Target, the addiction module toxin RelE from Alteromonadales: MTEKLKNKHVGTHFTVEHCDKAIDSFEDALVSVSPHKKKKTVTNAIIQLIDRLANGKRMSKENFPQEGNLPQGKGKFNAFKKIPVRAYCWLSTKHPNTYFISHYTYKDKQKLDKRDIDKVHANWNSKEK

Starting binder, a nanobody: QVQLVESGGGLVRTGGSLRLSCAASGSSLSSYVVKWYRQAPGLQREWIATIPPFFEPNYASSVEGRFTGSRENEETVYLYLNNLEPEDTAVYYCEVYDSKTGRRYWGQGTQVTVSS

Here is the predicted structure of the unmutated complex.
Amino acid sequence: MTEKLKNKHVGTHFTVEHCDKAIDSFEDALVSVSPHKKKKTVTNAIIQLIDRLANGKRMSKENFPQEGNLPQGKGKFNAFKKIPVRAYCWLSTKHPNTYFISHYTYKDKQKLDKRDIDKVHANWNSKEK
Amino acid sequence: QVQLVESGGGLVRTGGSLRLSCAASGSSLSSYVVKWYRQAPGLQREWIATIPPFFEPNYASSVEGRFTGSRENEETVYLYLNNLEPEDTAVYYCEVYDSKTGRRYWGQGTQVTVSS
């Protein structure tokens, strides 16, 4: 009934592709979502946000903020701001029209932490070098 | 195939400003992701900005806060260069990727020279 996240989503403007273990991190974040019925609602919401991104639909600063810095002065990464699960992503400079989703996390507060920054940087190095 | 033309370069003093333009010959850039690069003499071409159609622009740290990408109409993409410094001296290029051809297209470039 509820579909799982696909590794790659192709839209009219962008390809949205998950980094290695990003979908695993989504499953880990869902463990914290209660009650169990809400897990389907959150999954569908994330799929809709990914489709919106892939099709280049307008997204506000509140819903798609720029967050921390990418390595080597290569700009900033973004988050999907949709409580209670967060996704961190960046627009590739190497791969044309491609957003990479680094990972998901469960956040009961909307604060970027060092572990998220470190994960984004590691995944960026893997995809952009 | 896409033919790009950059314009708006010139000679300016340190602290000055310029507005660069990127336009496609006979067509619109309204649906393209436009990137800006620059190349100083003897250096590799450096990415400096990405201007998507509907999202906030993203900037290299070397230019963040000083350069601003803008889409003020459907045909032309602008890059405003403010508080220019001598290290900003370079040829500036815009670039698009055309998914139909699978190719990246560049303009001929526009020279920016910043004097002390």

The site is mostly loops, with some strand and helix. Binder V33 and F55 meet target F14, and F55 also reaches a largely hydrophobic patch of L53, G56, M59 and Y99. The nanobody's CDR2 and framework lie along target G73 to K76, while its CDR3 touches P96. Numbering runs sequentially along each chain, without an antibody scheme. All structures and binding effects here are computed, not measured.

## Step 1: Y59N

Y59N is predicted to be detrimental to binding. Both side chains at this CDR2 position only graze target G75. The salt bridge between binder E64 and target K76 disappears, so the cost may be indirect.

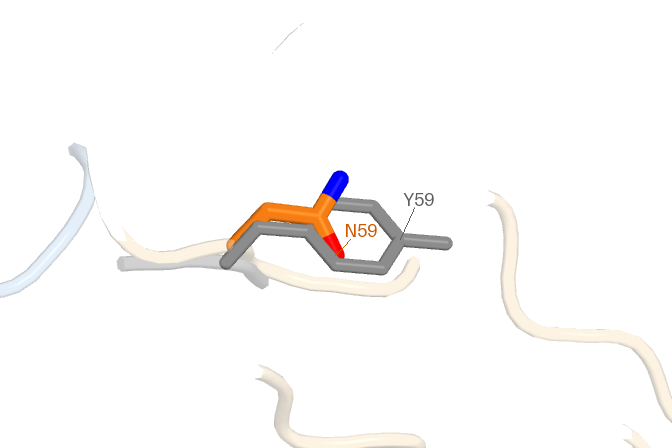
Y59N, with no target residue close enough to draw; close-ups show old side chains in gray, new ones in orange and target residues in blue. The close-ups each come from a single predicted structure, whose polar contacts are dashed; only those that persist from model to model count as bonds in the text.

## Step 2: Y59S

The Y59S variant's modelled interaction loses strength against the parent sequence. Serine brushes target G73 and G75, while binder W47 loses its packing against G75. Perhaps the tyrosine helps position its neighbors.

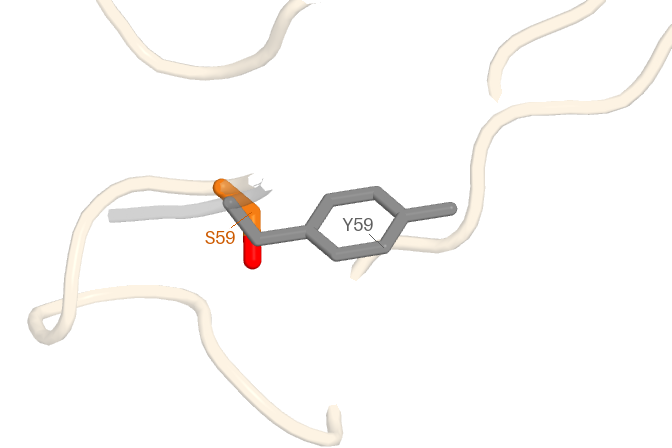
Y59S, with no target residue near enough to show.

## Step 3: N58G

The N58G variant is expected to bind far worse. This CDR2 asparagine rests on target G75 and hydrogen-bonds to the K76 backbone. Glycine removes that side chain and may loosen the loop, although the variant's placement is too uncertain to tell.

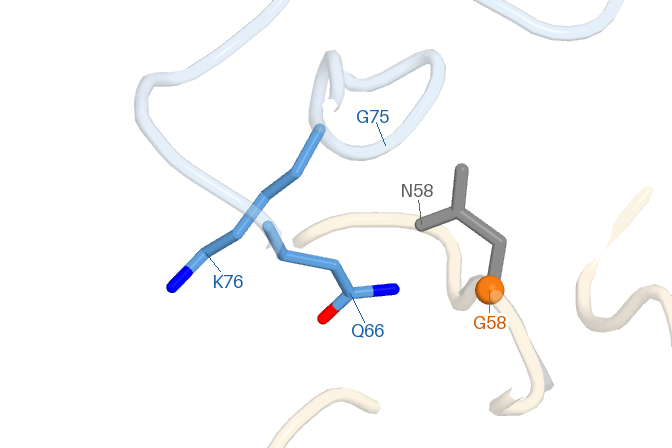
N58G beside target Q66, G75 and K76.

## Step 4: F55G

F55G appears inconsequential for predicted binding. Glycine gives up the CDR2 phenylalanine's whole patch around target F14 and M59. New contacts may compensate: binder F54 meets target G56, and binder K35 and Y59 hydrogen-bond to the backbones of target T93 and G75, respectively.

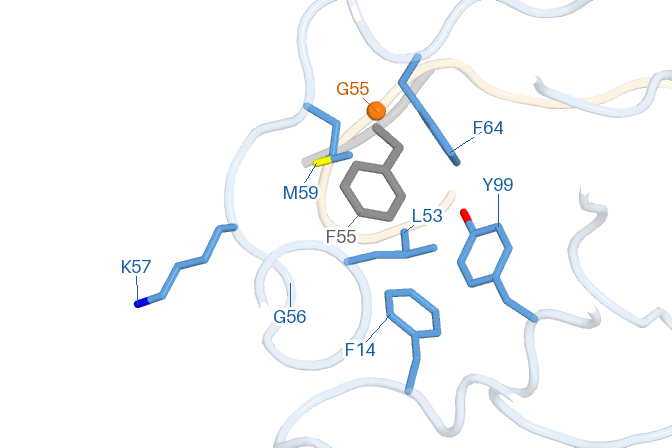
F55G with target F14, L53, M59 and Y99.

## Step 5: P53L

The computed interaction of P53L is far weaker than the parent's. The proline only skims target H13, and the leucine variant has no reliable bound structure. Proline's rigid ring may hold CDR2 in shape.

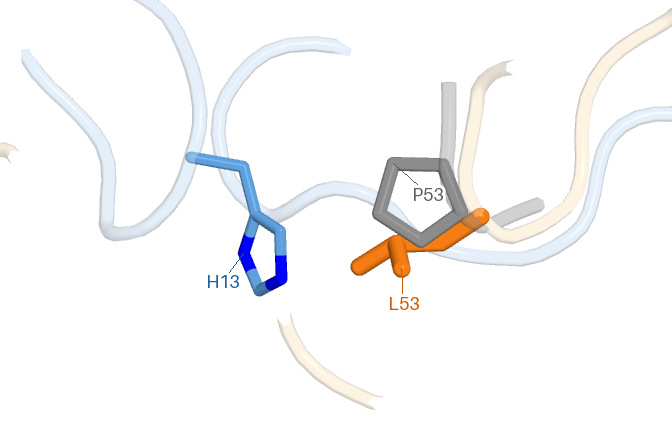
P53L next to target H13.

## Step 6: Y59K+Y97N

The Y59K+Y97N variant is predicted to bind worse. Lysine still grazes target G75, and the CDR3 asparagine keeps tyrosine's contact with target P96. These contacts neither explain the drop nor single out a mutation.

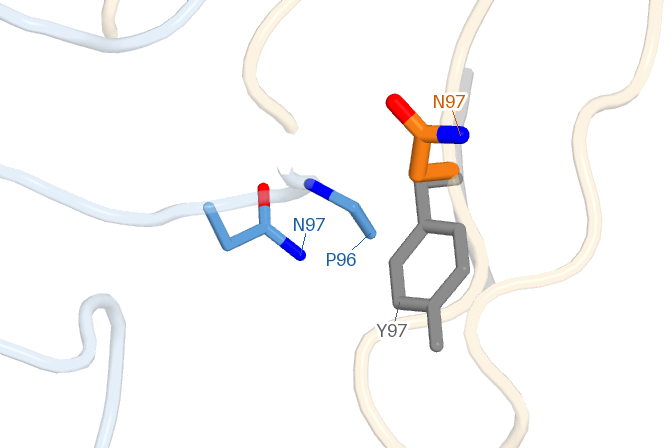
Y97N with target P96 and N97.

## Step 7: F55L

F55L looks beneficial to modelled binding and joins the parent sequence. Leucine keeps target F14, M59 and Y99, and trades L53 and G56 for F64. Since glycine was tolerated too, the patch seems not to need an aromatic ring, and a branched hydrophobic side chain may simply fit better.

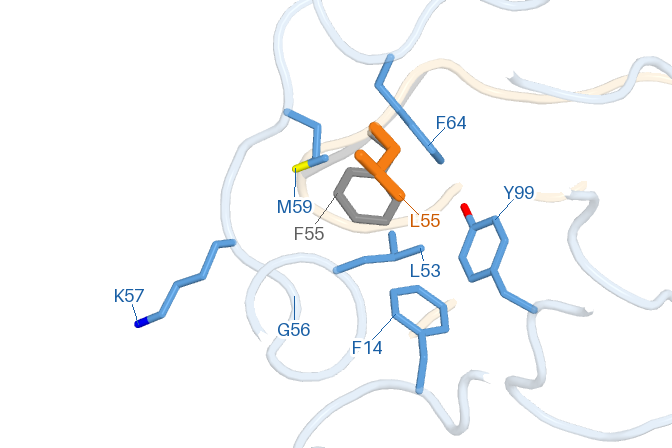
F55L among target F14, M59, F64 and Y99.

## Step 8: P53F

With P53F, the predicted interaction loses strength. Phenylalanine turns a faint touch on target H13 into packing against H13, F14 and G56, but binder W47 leaves target T93. As with leucine, losing proline's constraint may outweigh any added contact.

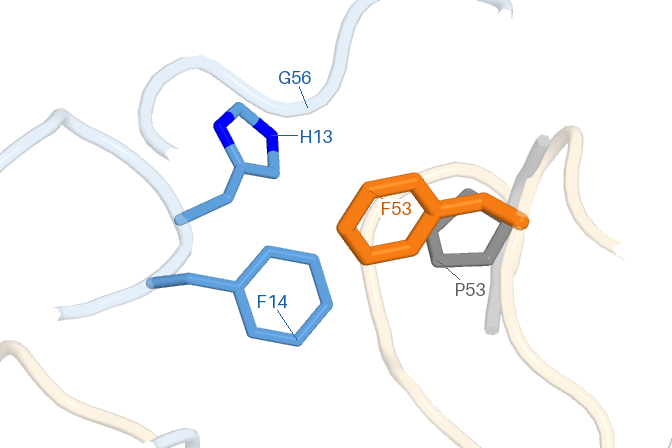
P53F against target H13, F14 and G56.

## Step 9: V33M

The V33M variant is expected to bind worse. In CDR1, methionine keeps valine's contact with target F14 and extends to L91 and N97. That does not account for the decline, though a long, flexible side chain can be costly to immobilize.

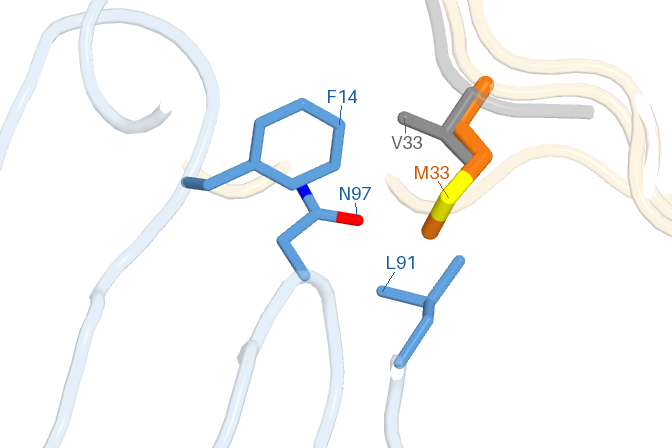
V33M with target F14, L91 and N97.

## Step 10: E56P+Y97L

E56P+Y97L is computed to be detrimental to binding. In CDR2, proline exchanges glutamate's salt bridge and packing with target K61 for contact with target F64. Leucine retains target P96 and N97, and binder P53 settles against target H13. The lost charge pair is a plausible cause, but neither mutation is tested alone.

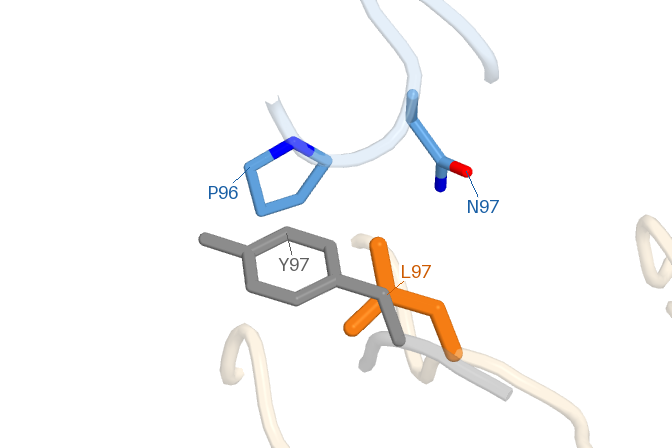
Y97L beside target P96 and N97.

## Step 11: S31A

The S31A variant's modelled interaction keeps about the parent's strength. Both CDR1 residues just reach target H13, suggesting the hydroxyl contributes little. Binder Y97 loses contact with target N97 at no evident cost, and the parent stays unchanged.

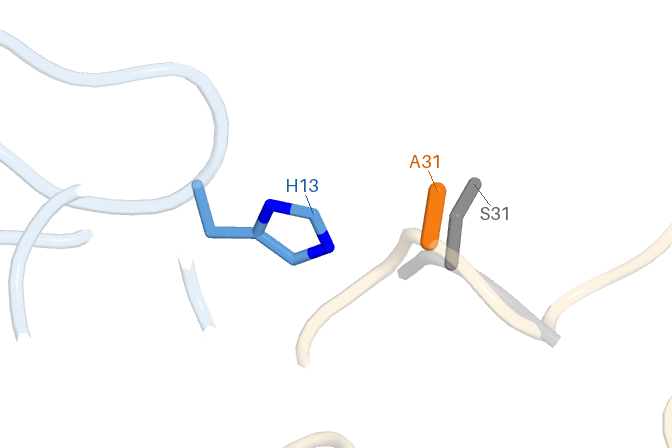
S31A near target H13.

## Step 12: F54P

The F54P variant is predicted to bind about as well, and is not kept. Proline preserves this CDR2 position's contact with target R58 and adds G56 and K57, while binder P52 meets target L91. The aromatic ring seems dispensable.

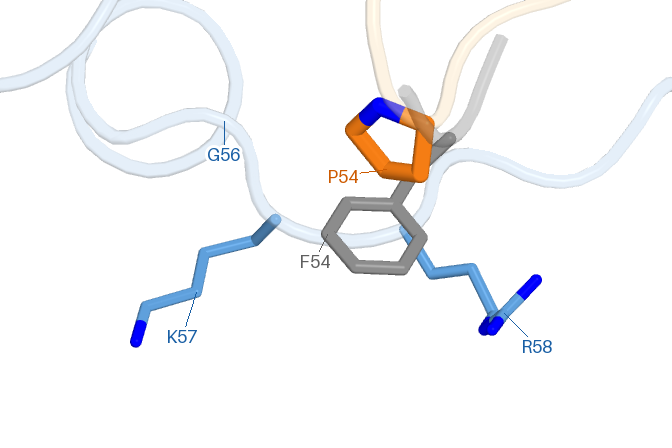
F54P along target G56, K57 and R58.

## Step 13: S99R

S99R appears beneficial to predicted binding and is carried forward alongside F55L. The CDR3 serine has no lasting contact with the target. Arginine lies against target H13 and F14 and hydrogen-bonds to T15 and the G11 backbone. Its length and hydrogen-bond donors probably suit this stretch, which serine fails to engage.

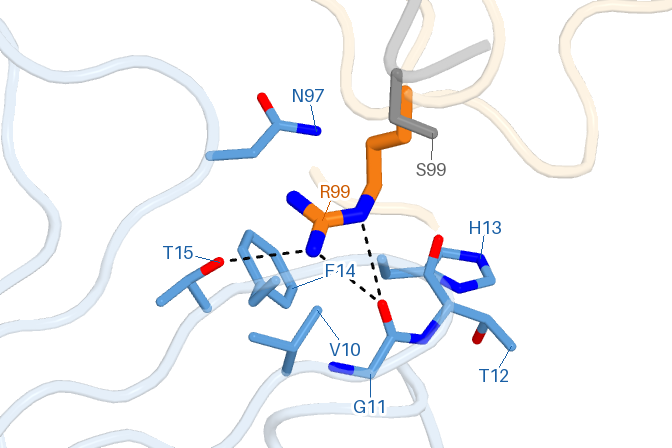
S99R with target G11, H13, F14 and T15.

## Step 14: F54E+N58H

The computed interaction of F54E+N58H gains strength, and both mutations enter the parent sequence. Glutamate still rests against target R58 and adds a hydrogen bond to its backbone. Histidine leaves target G75 and K76 to pack against L91 and hydrogen-bond to target Y99, a combination suited to its polar ring.

Binder P52 and R99 also gain contacts with target F14, and binder L55 swaps target F64 for G56. The credit cannot be divided between the two mutations.

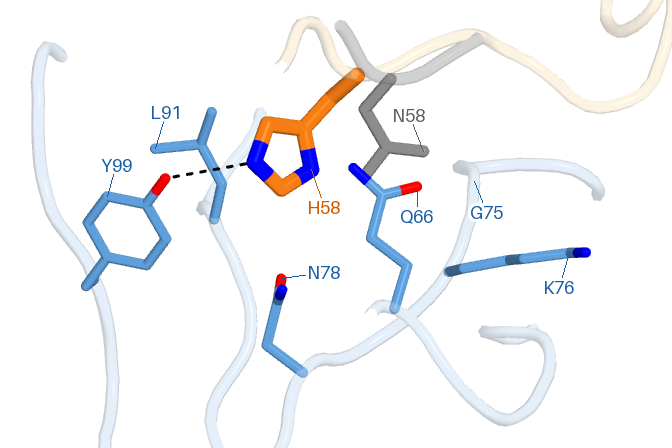
N58H with target G75, K76, L91 and Y99.

## Step 15: R99N

The R99N variant is expected to bind about as well, so arginine stays. Asparagine keeps the packing against target H13 and F14 and the hydrogen bonds to the G11 and F14 backbones. It loses the bond to T15, while binder Y97's backbone gains one to target N97. Positive charge seems unnecessary here.

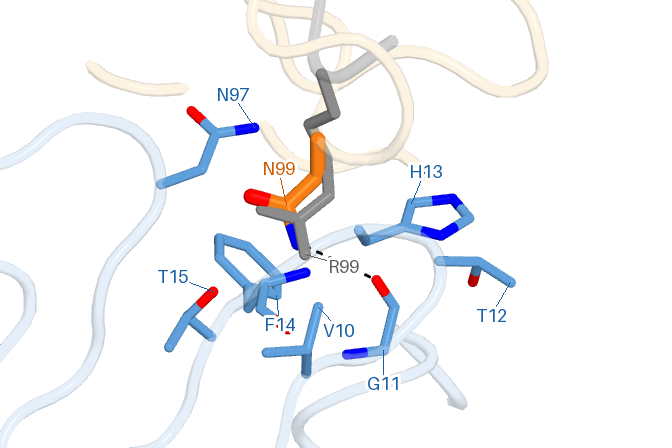
R99N with target G11, H13, F14 and T15.

## Step 16: L55M+H58S

L55M+H58S is predicted to be highly detrimental to binding. Methionine keeps target L53, G56 and Y99 and gains F64, but loses F14 and M59. Serine hardly reaches target L91 and drops the hydrogen bond to Y99. Binder E54 and R99 also lose their bonds to the backbones of target R58 and F14. The drop echoes N58G, though either mutation could be responsible.

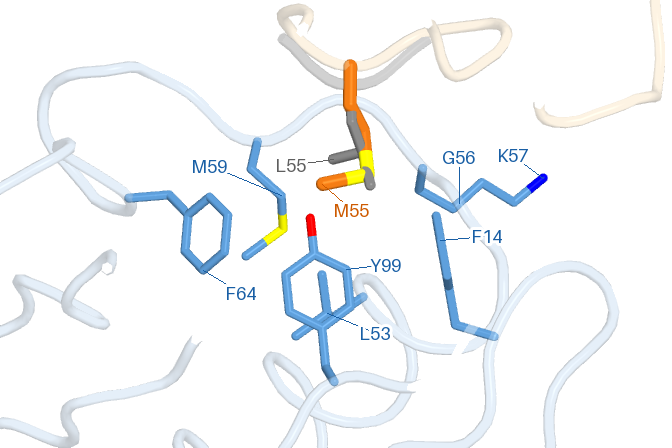
L55M among target F14, L53, M59, F64 and Y99.

## Step 17: R99L

With R99L, the modelled interaction holds roughly the parent's strength, and the parent is retained. Leucine loses arginine's hydrogen bonds but still packs against target H13 and F14. It also reaches target N97, which gains a hydrogen bond from binder K35. Arginine, asparagine and leucine all cover H13 and F14, so that packing may be what serine lacks.

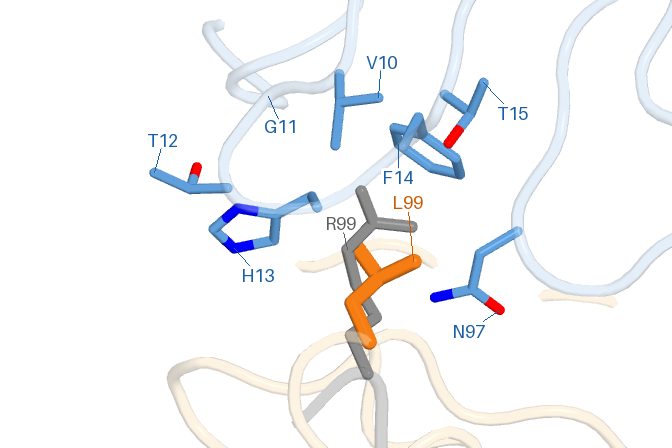
R99L with target H13, F14 and N97.

## What this target wants

The best design carries F54E+F55L+N58H+S99R. It is predicted to bind far better than the starting nanobody, with a confidently modelled interface.

Its sequence: QVQLVESGGGLVRTGGSLRLSCAASGSSLSSYVVKWYRQAPGLQREWIATIPPELEPHYASSVEGRFTGSRENEETVYLYLNNLEPEDTAVYYCEVYDRKTGRRYWGQGTQVTVSS

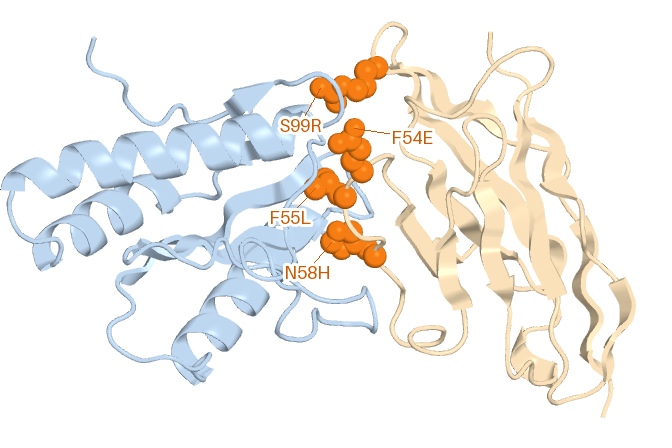
The whole final complex, with the target pale blue, the binder pale orange and side chains that differ from the start as orange spheres.

The predictions favor covering target H13 and F14 from all three CDRs, including a side chain at binder position 99 that can reach them, whether charged, polar or hydrophobic. At binder position 55 they prefer leucine against the patch of target F14, L53, M59 and Y99. They also favor binder E54 and H58 as a pair, combining packing with hydrogen bonds to the target's R58 backbone and Y99. Binder positions 31 and 54 tolerate some change.

Predicted binding is better with binder P53, Y59 and V33 left alone, even where replacements touch more of the target. Keeping binder E56 and E64 by target K61 and K76, and binder Y97 on target P96, is prudent on less direct evidence. The changes most worth avoiding are the loss of proline at binder position 53 and a very small residue at 58, which feature in the steepest predicted drops.